Substitutions in a nanobody against a Devosia DUF3828 protein

The target is a DUF3828 domain-containing protein from an unclassified Devosia, possibly one domain of it.

Target sequence: MKLSTLASAAIFLLPTAAFAADSTPADIGAIFCKASLEDDMSPFEAALTPDLSAVIAEAEAKNAEIQAATPNEKPPLGDGLPWRSWTDYADGCAVGTITEEAGKTLVEIRYSFTTSPDANYADHLVLIPATGNDSWQLDDINLIDGMTLRSVLAAAFAQ

Starting nanobody, numbered sequentially rather than by an antibody scheme: QVQLQESGGGLEQAGDSLRLSCAASGLKFGLSVTGWFRQAPGKEREFVAYITWRSGDTYYTNSVKGRFTISRDNAKNTVYLQMNSLKPEDTAVYYCARALHPALLFSGETALYWGQGTQVTVSS

This is the structural model for those sequences.
Amino acid sequence: MKLSTLASAAIFLLPTAAFAADSTPADIGAIFCKASLEDDMSPFEAALTPDLSAVIAEAEAKNAEIQAATPNEKPPLGDGLPWRSWTDYADGCAVGTITEEAGKTLVEIRYSFTTSPDANYADHLVLIPATGNDSWQLDDINLIDGMTLRSVLAAAFAQ
Amino acid sequence: QVQLQESGGGLEQAGDSLRLSCAASGLKFGLSVTGWFRQAPGKEREFVAYITWRSGDTYYTNSVKGRFTISRDNAKNTVYLQMNSLKPEDTAVYYCARALHPALLFSGETALYWGQGTQVTVSS
Repeated sequence: MKLSTLASAAIFLLPTAAFAADSTPADIGAIFCKASLEDDMSPFEAALTPDLSAVIAEAEAKNAEIQAATPNEKPPLGDGLPWRSWTDYADGCAVGTITEEAGKTLVEIRYSFTTSPDANYADHLVLIPATGNDSWQLDDINLIDGMTLRSVLAAAFAQ
Repeated sequence: QVQLQESGGGLEQAGDSLRLSCAASGLKFGLSVTGWFRQAPGKEREFVAYITWRSGDTYYTNSVKGRFTISRDNAKNTVYLQMNSLKPEDTAVYYCARALHPALLFSGETALYWGQGTQVTVSS
């Protein structure tokens, strides 16, 4: 829900939710694959850490400003958020290795291209335990070449 | 180690055609999207077109739609810009660039790799 100014439709900072209680990192990876293949990332937009949610909200606000100033051109996020390393749609997605690093859980997401298997690659979800329950929130995505969801958003609007 | 080399620029008359090439060395052709930019004298560098490696999806700025075509040859690690119906306002230095994601091309300064540029001059 988007609101510019209002009492009836204020800019909403919805409380960030976590994934369902007792969801494992593997379950979350499977949900991510389904969302990615269906091109509907709304389940993850609802389960971000507060910090990541704020980063995304700021990037989307900057993108909207650029779109408003140049309505006949595609803005930097005109192809959506960089939920994956490659803009080309994969036709397969699978959960791979799950590891722990520095208090975070990394879930490998393996993308496959049936007609171009040399193009297969992997990204990693960065999950943080949600405070006060047995669930998780998405804090970042590690992309190829040392990029992350956060670093691509920062670079896309750097001046 | 990574280098992009543009070629094919030159002096043309309005209405003529010209084909630019962007050859890559030191990288596999499937790393990223490839974009063309141009910078006219006294103006900011502007986006022209991009193409994705795997699907070949393209996007063009409005001023060149219908006149310019971007294409790729994976075997040669080369991206082309076919420029038809040239106009004097197409006069610029044309640059190719590669980035991980299309969002990075629009900022211009965050492209991973840039070519050195090739001059296109169109006289009326």

All structures and binding effects here come from computation, not measurement.

1. Q: What does P102D/L104D, in the binder's CDR3, do to the starting design? A: It is predicted to weaken binding. Binder P102 rests against target T87, and L104 against the nonpolar target residues M147, V152 and A155. The variant has no reliable pose, so its contacts are unknown. Burying a carboxylate in that patch would probably be costly, as could losing the proline's rigidity, but the two effects cannot be separated. The starting design remains the current lead.

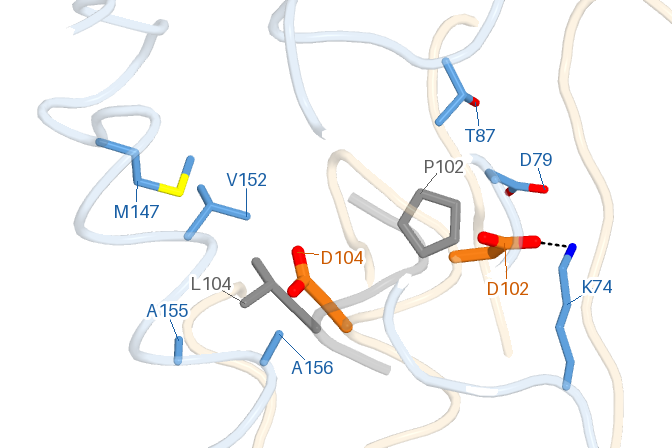
P102D/L104D near target T87, M147, V152 and A155, with old side chains in gray, new ones in orange and target residues in blue. Each close-up shows one of several predicted models, with close polar atoms joined by dashes; some don't hold up in repeat predictions, and the text doesn't count them.

2. Q: How does L31F, in CDR1, compare with the current lead? A: It is predicted to be harmless, with no clear gain either. The binder's leucine only grazes target W86, and the phenylalanine does the same. An aromatic ring could pack against tryptophan, but in this pose it apparently comes too little into contact to matter. The substitution is not kept.

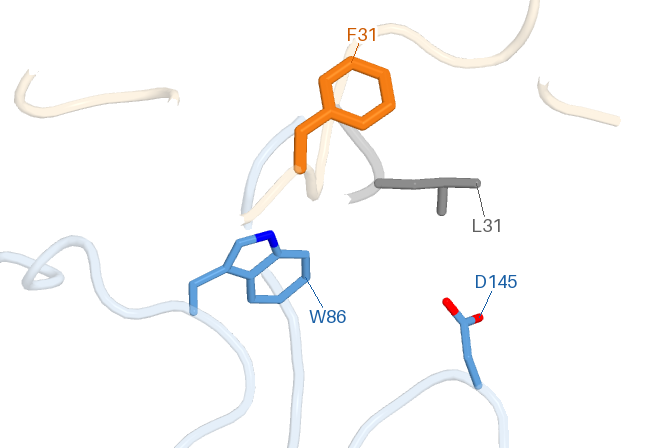
L31F with target W86 and D145.

3. Q: What follows from Y50L in CDR2? A: The modelled interaction gets weaker. Binder Y50 hydrogen-bonds to target K74 and D79, as suits a hydroxyl that can both accept and donate. Leucine is shorter and can do neither, which plausibly explains the loss, although the variant cannot be placed on the target with confidence. Y50 stays.

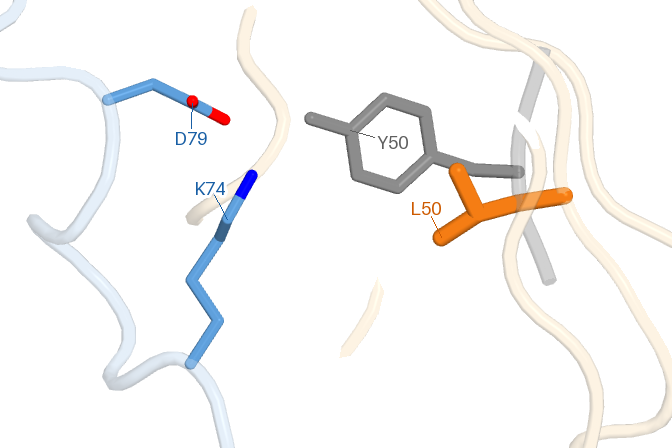
Y50L with target K74 and D79.

4. Q: How does the CDR3 pair A103D/L104Y fare? A: The predicted effect is negative. Binder A103 lies at the edge of contact with target P76, L77 and A156, while L104 sits against M147, V152 and A155. These nonpolar surroundings may suit neither a charge nor a bulky ring with a hydroxyl. With two changes and no dependable pose, neither can be blamed individually. Both are discarded.

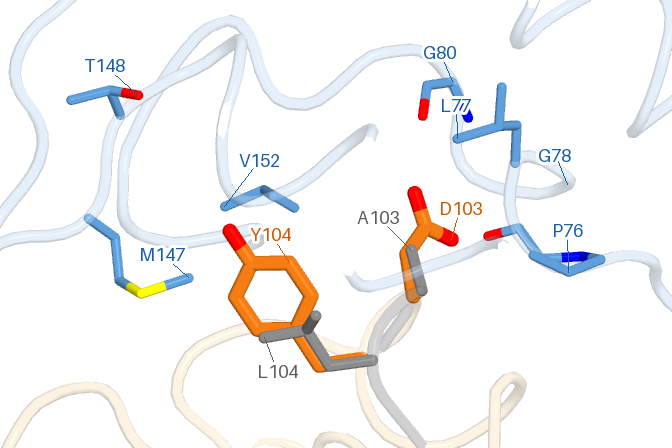
A103D/L104Y, with the variant laid onto the earlier design's pose, near target P76, L77, M147 and V152.

5. Q: What about A103E on its own? A: This variant is predicted to bind more weakly. The binder's alanine just brushes target P76, L77 and A156, none of which offers a positive charge to pair with glutamate. The new pose is uncertain, but the result suggests that a light contact need not mean room for a long, charged side chain. A103 is retained.

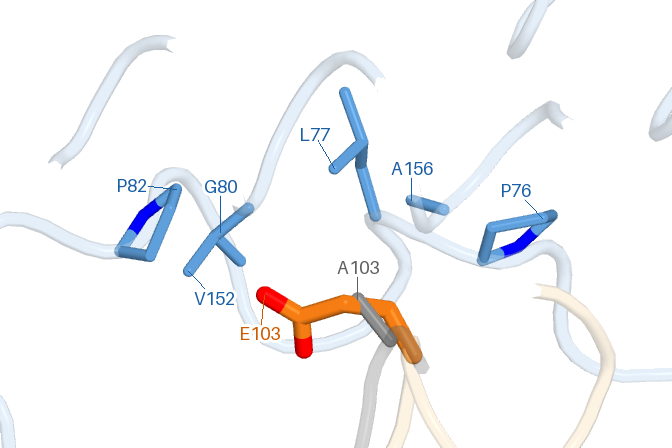
A103E with target P76, L77, V152 and A156.

6. Q: What happens with T52K in CDR2? A: The modelled interaction gets much stronger. Binder T52 hydrogen-bonds to target D88. Lysine gives up that bond but reaches target D79, packing against it and forming a salt bridge, and also hydrogen-bonds to T87. Its length and charge seem well matched to this acidic spot. Elsewhere, binder Y59 gains a hydrogen bond to target E73, H101 gains one to the backbone of G80, and A103 settles against P76. Binder N62 and P102 lose their packing on target N72 and T87, respectively. The T52K variant becomes the current lead.

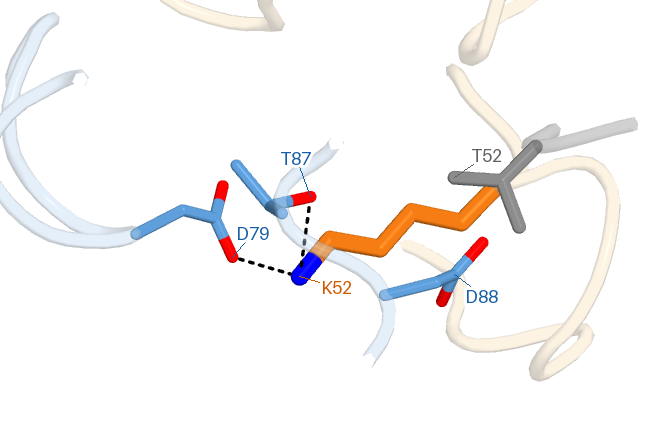
T52K with target D79, T87 and D88.

7. Q: With K52 in place, what does Y59L in CDR2 do? A: It is predicted to be very harmful. Binder Y59 packs against target E73 and K74 and hydrogen-bonds to both E73 and the K74 backbone. Leucine keeps only a glancing contact with K74. A new salt bridge between binder R54 and target D91 does not make up the difference, so the tyrosine's combination of ring and hydroxyl appears important. Y59 stays.

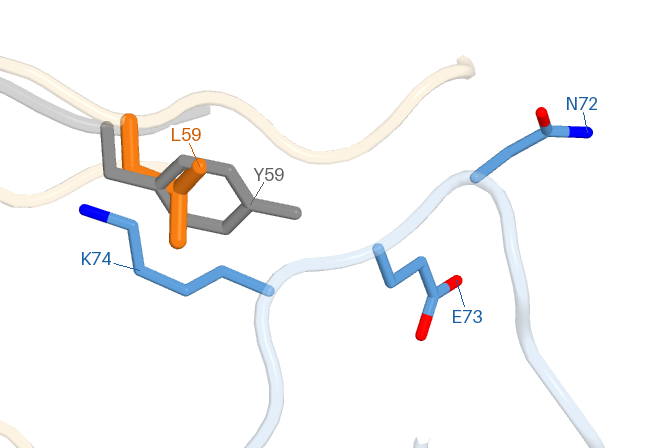
Y59L with target N72, E73 and K74.

8. Q: How does P102L in CDR3 affect the current lead? A: It is predicted to weaken binding sharply. Binder P102 now lies against target D79, the partner of binder K52. No trustworthy pose emerges for the leucine variant, so the cause is uncertain. Proline restricts the backbone and may hold CDR3 in shape, while leucine could loosen the loop or crowd the salt bridge. The proline is kept.

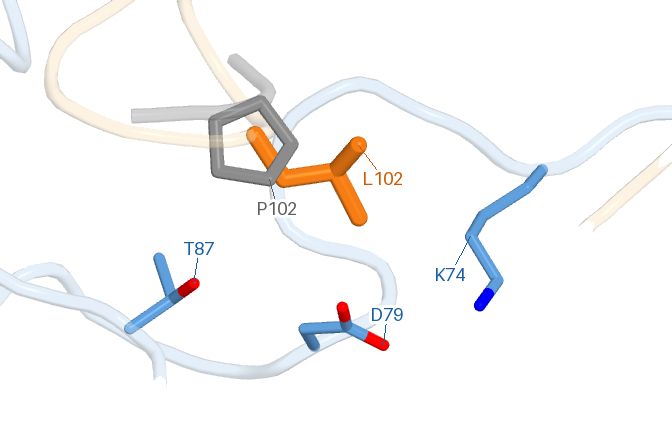
P102L with target K74, D79 and T87.

9. Q: What is the effect of L31F/S32A in CDR1? A: The pair is predicted to be helpful. Binder L31 hardly reaches target W86 and D145, whereas F31 packs against W86, F113 and A119, a largely aromatic patch suited to a ring. Binder residue 32 contacts W86 as either serine or alanine. The binder also gains a W53 backbone hydrogen bond to target D88, an R54 salt bridge to D91 and P102 packing on T87. L31F alone made no difference in variant 2, but that design lacked K52, so neither substitution can take sole credit. Both join the current lead.

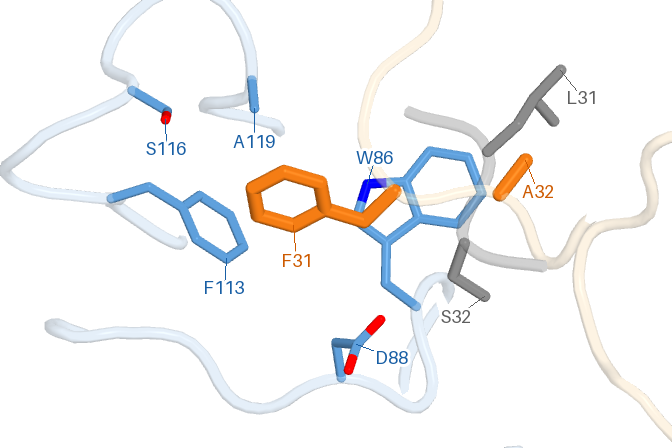
L31F/S32A, with the old binder laid onto the new pose, near target W86, F113 and A119.

10. Q: What does F106I in CDR3 bring? A: It is predicted to strengthen binding. Binder F106 packs against target K74 and P76, and isoleucine keeps both contacts while adding P75. A branched aliphatic chain may fit the two prolines and the hydrocarbon stem of the lysine better than a flat ring does. The predicted gain comes despite the loss of a hydrogen bond from binder N62 to target E73. I106 is carried forward.

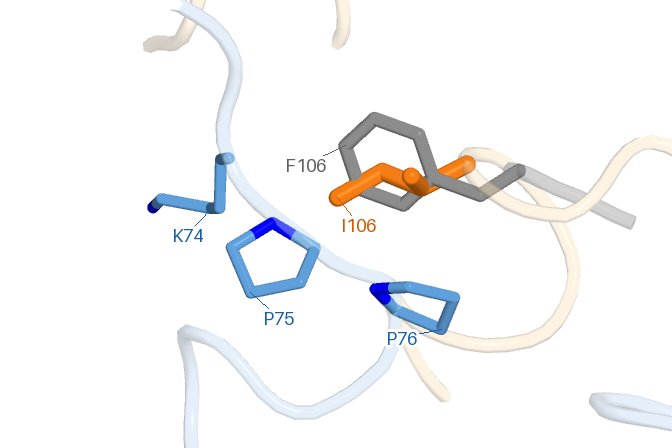
F106I with target K74, P75 and P76.

11. Q: How does I106D compare? A: The predicted effect is strongly negative. Of the binder isoleucine's three partners, target K74, P75 and P76, aspartate retains only P76, and it forms no salt bridge with K74. Binder Y59 and the N62 backbone also lose hydrogen bonds to target E73, although K52 gains packing on D79. This position seems to need nonpolar contact more than a charge opposite to the nearby lysine. I106 stays.

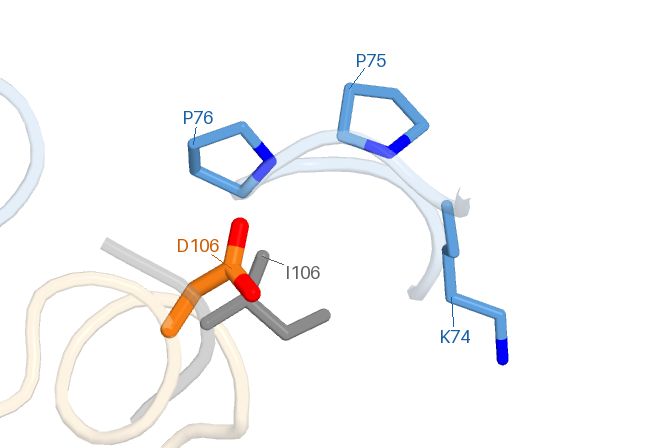
I106D with target K74, P75 and P76.

12. Q: And I106V? A: The variant is predicted to bind far more weakly. Valine is nonpolar and branched like isoleucine, but has one carbon fewer. It still packs against target P76 and loses K74 and P75. Hydrophobic character alone is apparently not enough, and the side chain must also reach along this stretch of the target loop. The current lead is unchanged.

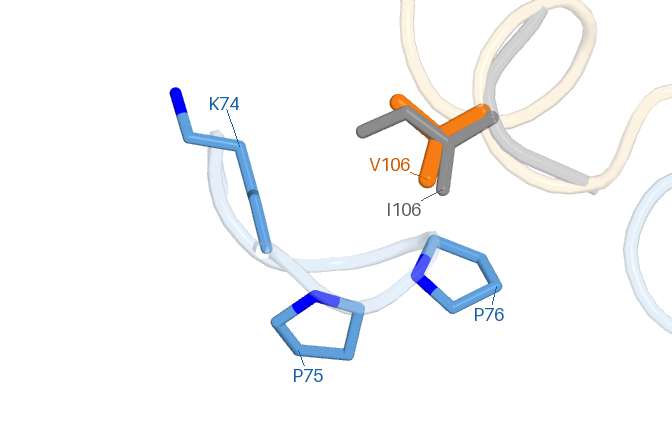
I106V with target K74, P75 and P76.

13. Q: What comes of S107F in CDR3? A: The modelled interaction gets much weaker. Binder S107 sits against target A156, whereas phenylalanine contacts I66 and P76 instead. Distant contacts shift too: binder K28 picks up target D118, and W53 picks up F113 and S116. Meanwhile binder F31 loses target F113, and T61 and the N62 backbone lose hydrogen bonds to E73. The large ring probably nudges the whole binder into a poorer fit. S107 is retained.

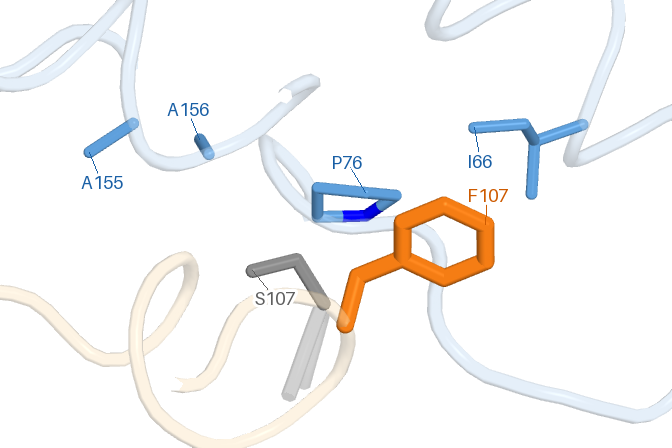
S107F with target I66, P76, A155 and A156.

14. Q: What does R54V in CDR2 change? A: The predicted effect is about neutral. Binder R54 forms a salt bridge with target D91 and hydrogen-bonds to the Y89 backbone. Valine loses both, but keeps the backbone hydrogen bond to D88 and the packing on D88 and F113, and adds W86. Binder F31 loses its packing on target W86, F113 and A119, while F29 gains D118 and K52 gains T87 and D88. The gains may offset the losses, and the D91 salt bridge looks dispensable. The current lead keeps R54.

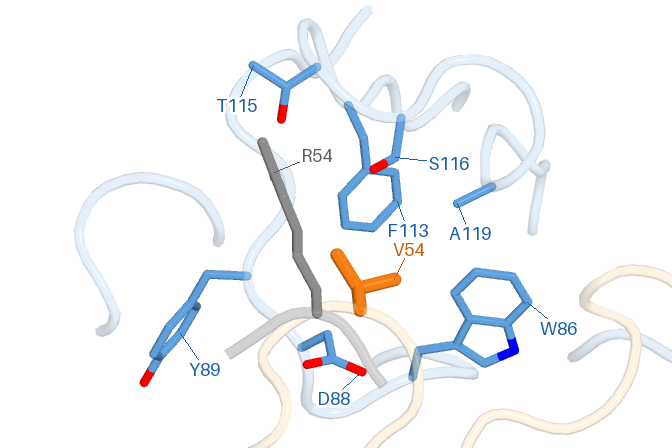
R54V with target W86, D88, Y89 and F113.

15. Q: What is the result of K52Q in CDR2? A: It is predicted to be harmful. Binder K52 forms a salt bridge with target D79, while glutamine makes a hydrogen bond to T87 instead. Threonine and glutamine are both polar but uncharged, and each compares poorly with lysine here, which points to the charge pairing as the useful feature. K52 stays.

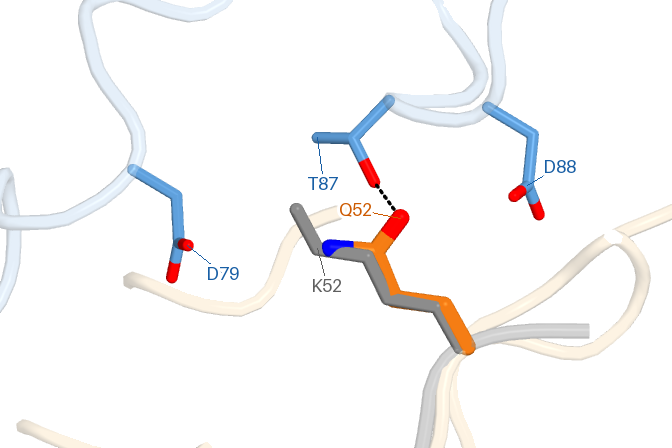
K52Q with target D79, T87 and D88.

16. Q: How does F29Y/Y59R, spanning CDR1 and CDR2, fare? A: It is predicted to weaken binding greatly. Binder F29 has only marginal contact with target W86, while Y59 hydrogen-bonds to E73 and the K74 backbone and packs on K74. Arginine might pair with E73, but it would also bring a positive charge beside K74 and remove the ring. That would fit variant 7, though the pose is unreliable and F29Y could contribute. Neither substitution is kept.

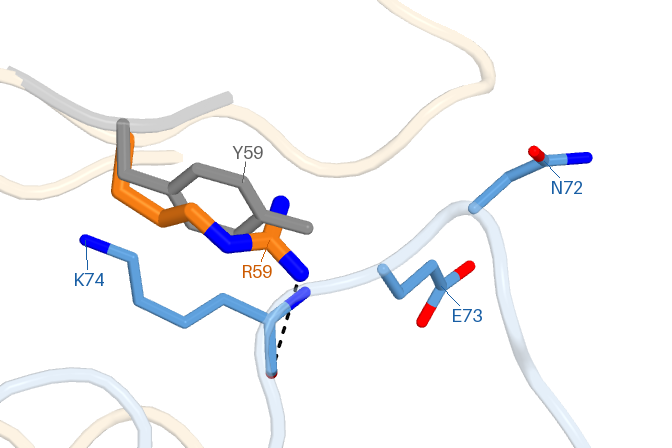
Y59R with target N72, E73 and K74.

17. Q: What does I106T in CDR3 do? A: The modelled interaction gets weaker. Binder I106 spans target K74, P75 and P76, but the shorter, more polar threonine only skims P76. This agrees with a need for nonpolar reach, although the contacts do not explain why threonine costs less than valine. I106 stays.

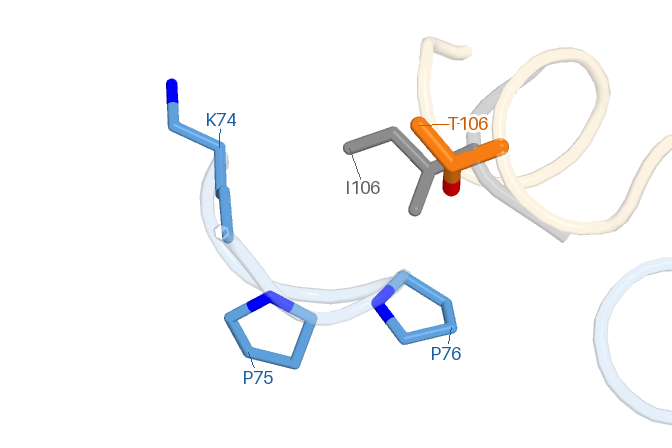
I106T with target K74, P75 and P76.

The best design overall is variant 10, which carries L31F/S32A/T52K/F106I. It has a confidently modelled interface and is predicted to bind far more tightly than the starting nanobody.

Final sequence: QVQLQESGGGLEQAGDSLRLSCAASGLKFGFAVTGWFRQAPGKEREFVAYIKWRSGDTYYTNSVKGRFTISRDNAKNTVYLQMNSLKPEDTAVYYCARALHPALLISGETALYWGQGTQVTVSS

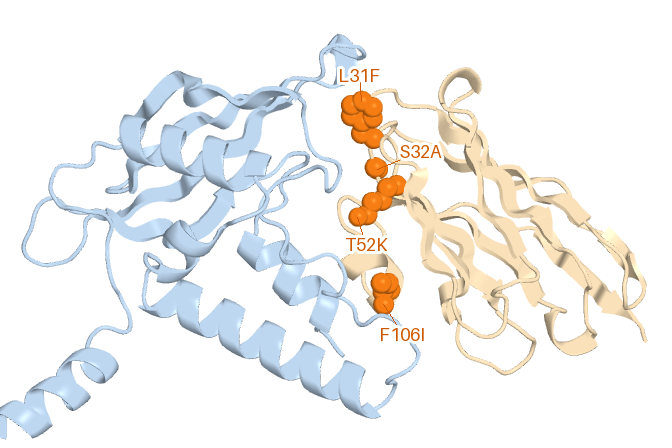
The whole final complex, with the target in pale blue, the binder in pale orange and the side chains that differ from the start as orange spheres.

Against this target, the predictions favor a binder that grips the loop from N72 to D79 with both polar and nonpolar contacts. Binder position 52 does best with lysine, whose positive charge reaches target D79. Tyrosines at binder positions 50 and 59 supply hydrogen bonds to target E73, K74 and D79, and leucine replaces neither. At binder position 106, isoleucine covers target K74, P75 and P76 better than any other residue tried.

Around target W86, F113 and A119, the predictions favor binder F31 and A32 as a pair. Binder position 54 accepts arginine or valine, both of which keep a backbone hydrogen bond to target D88. Binder L100 and L104 cover nonpolar target residues including I144, M147, V152 and A155, although neither was varied alone. The rest of the CDR3 tip appears to need compact residues: proline at 102, alanine at 103 and serine at 107.

The changes to avoid, by these predictions, are acidic side chains at that tip, removal of P102 or of the tyrosines at 50 and 59, an uncharged residue at 52, a shorter side chain at 106 and a bulky ring at 107.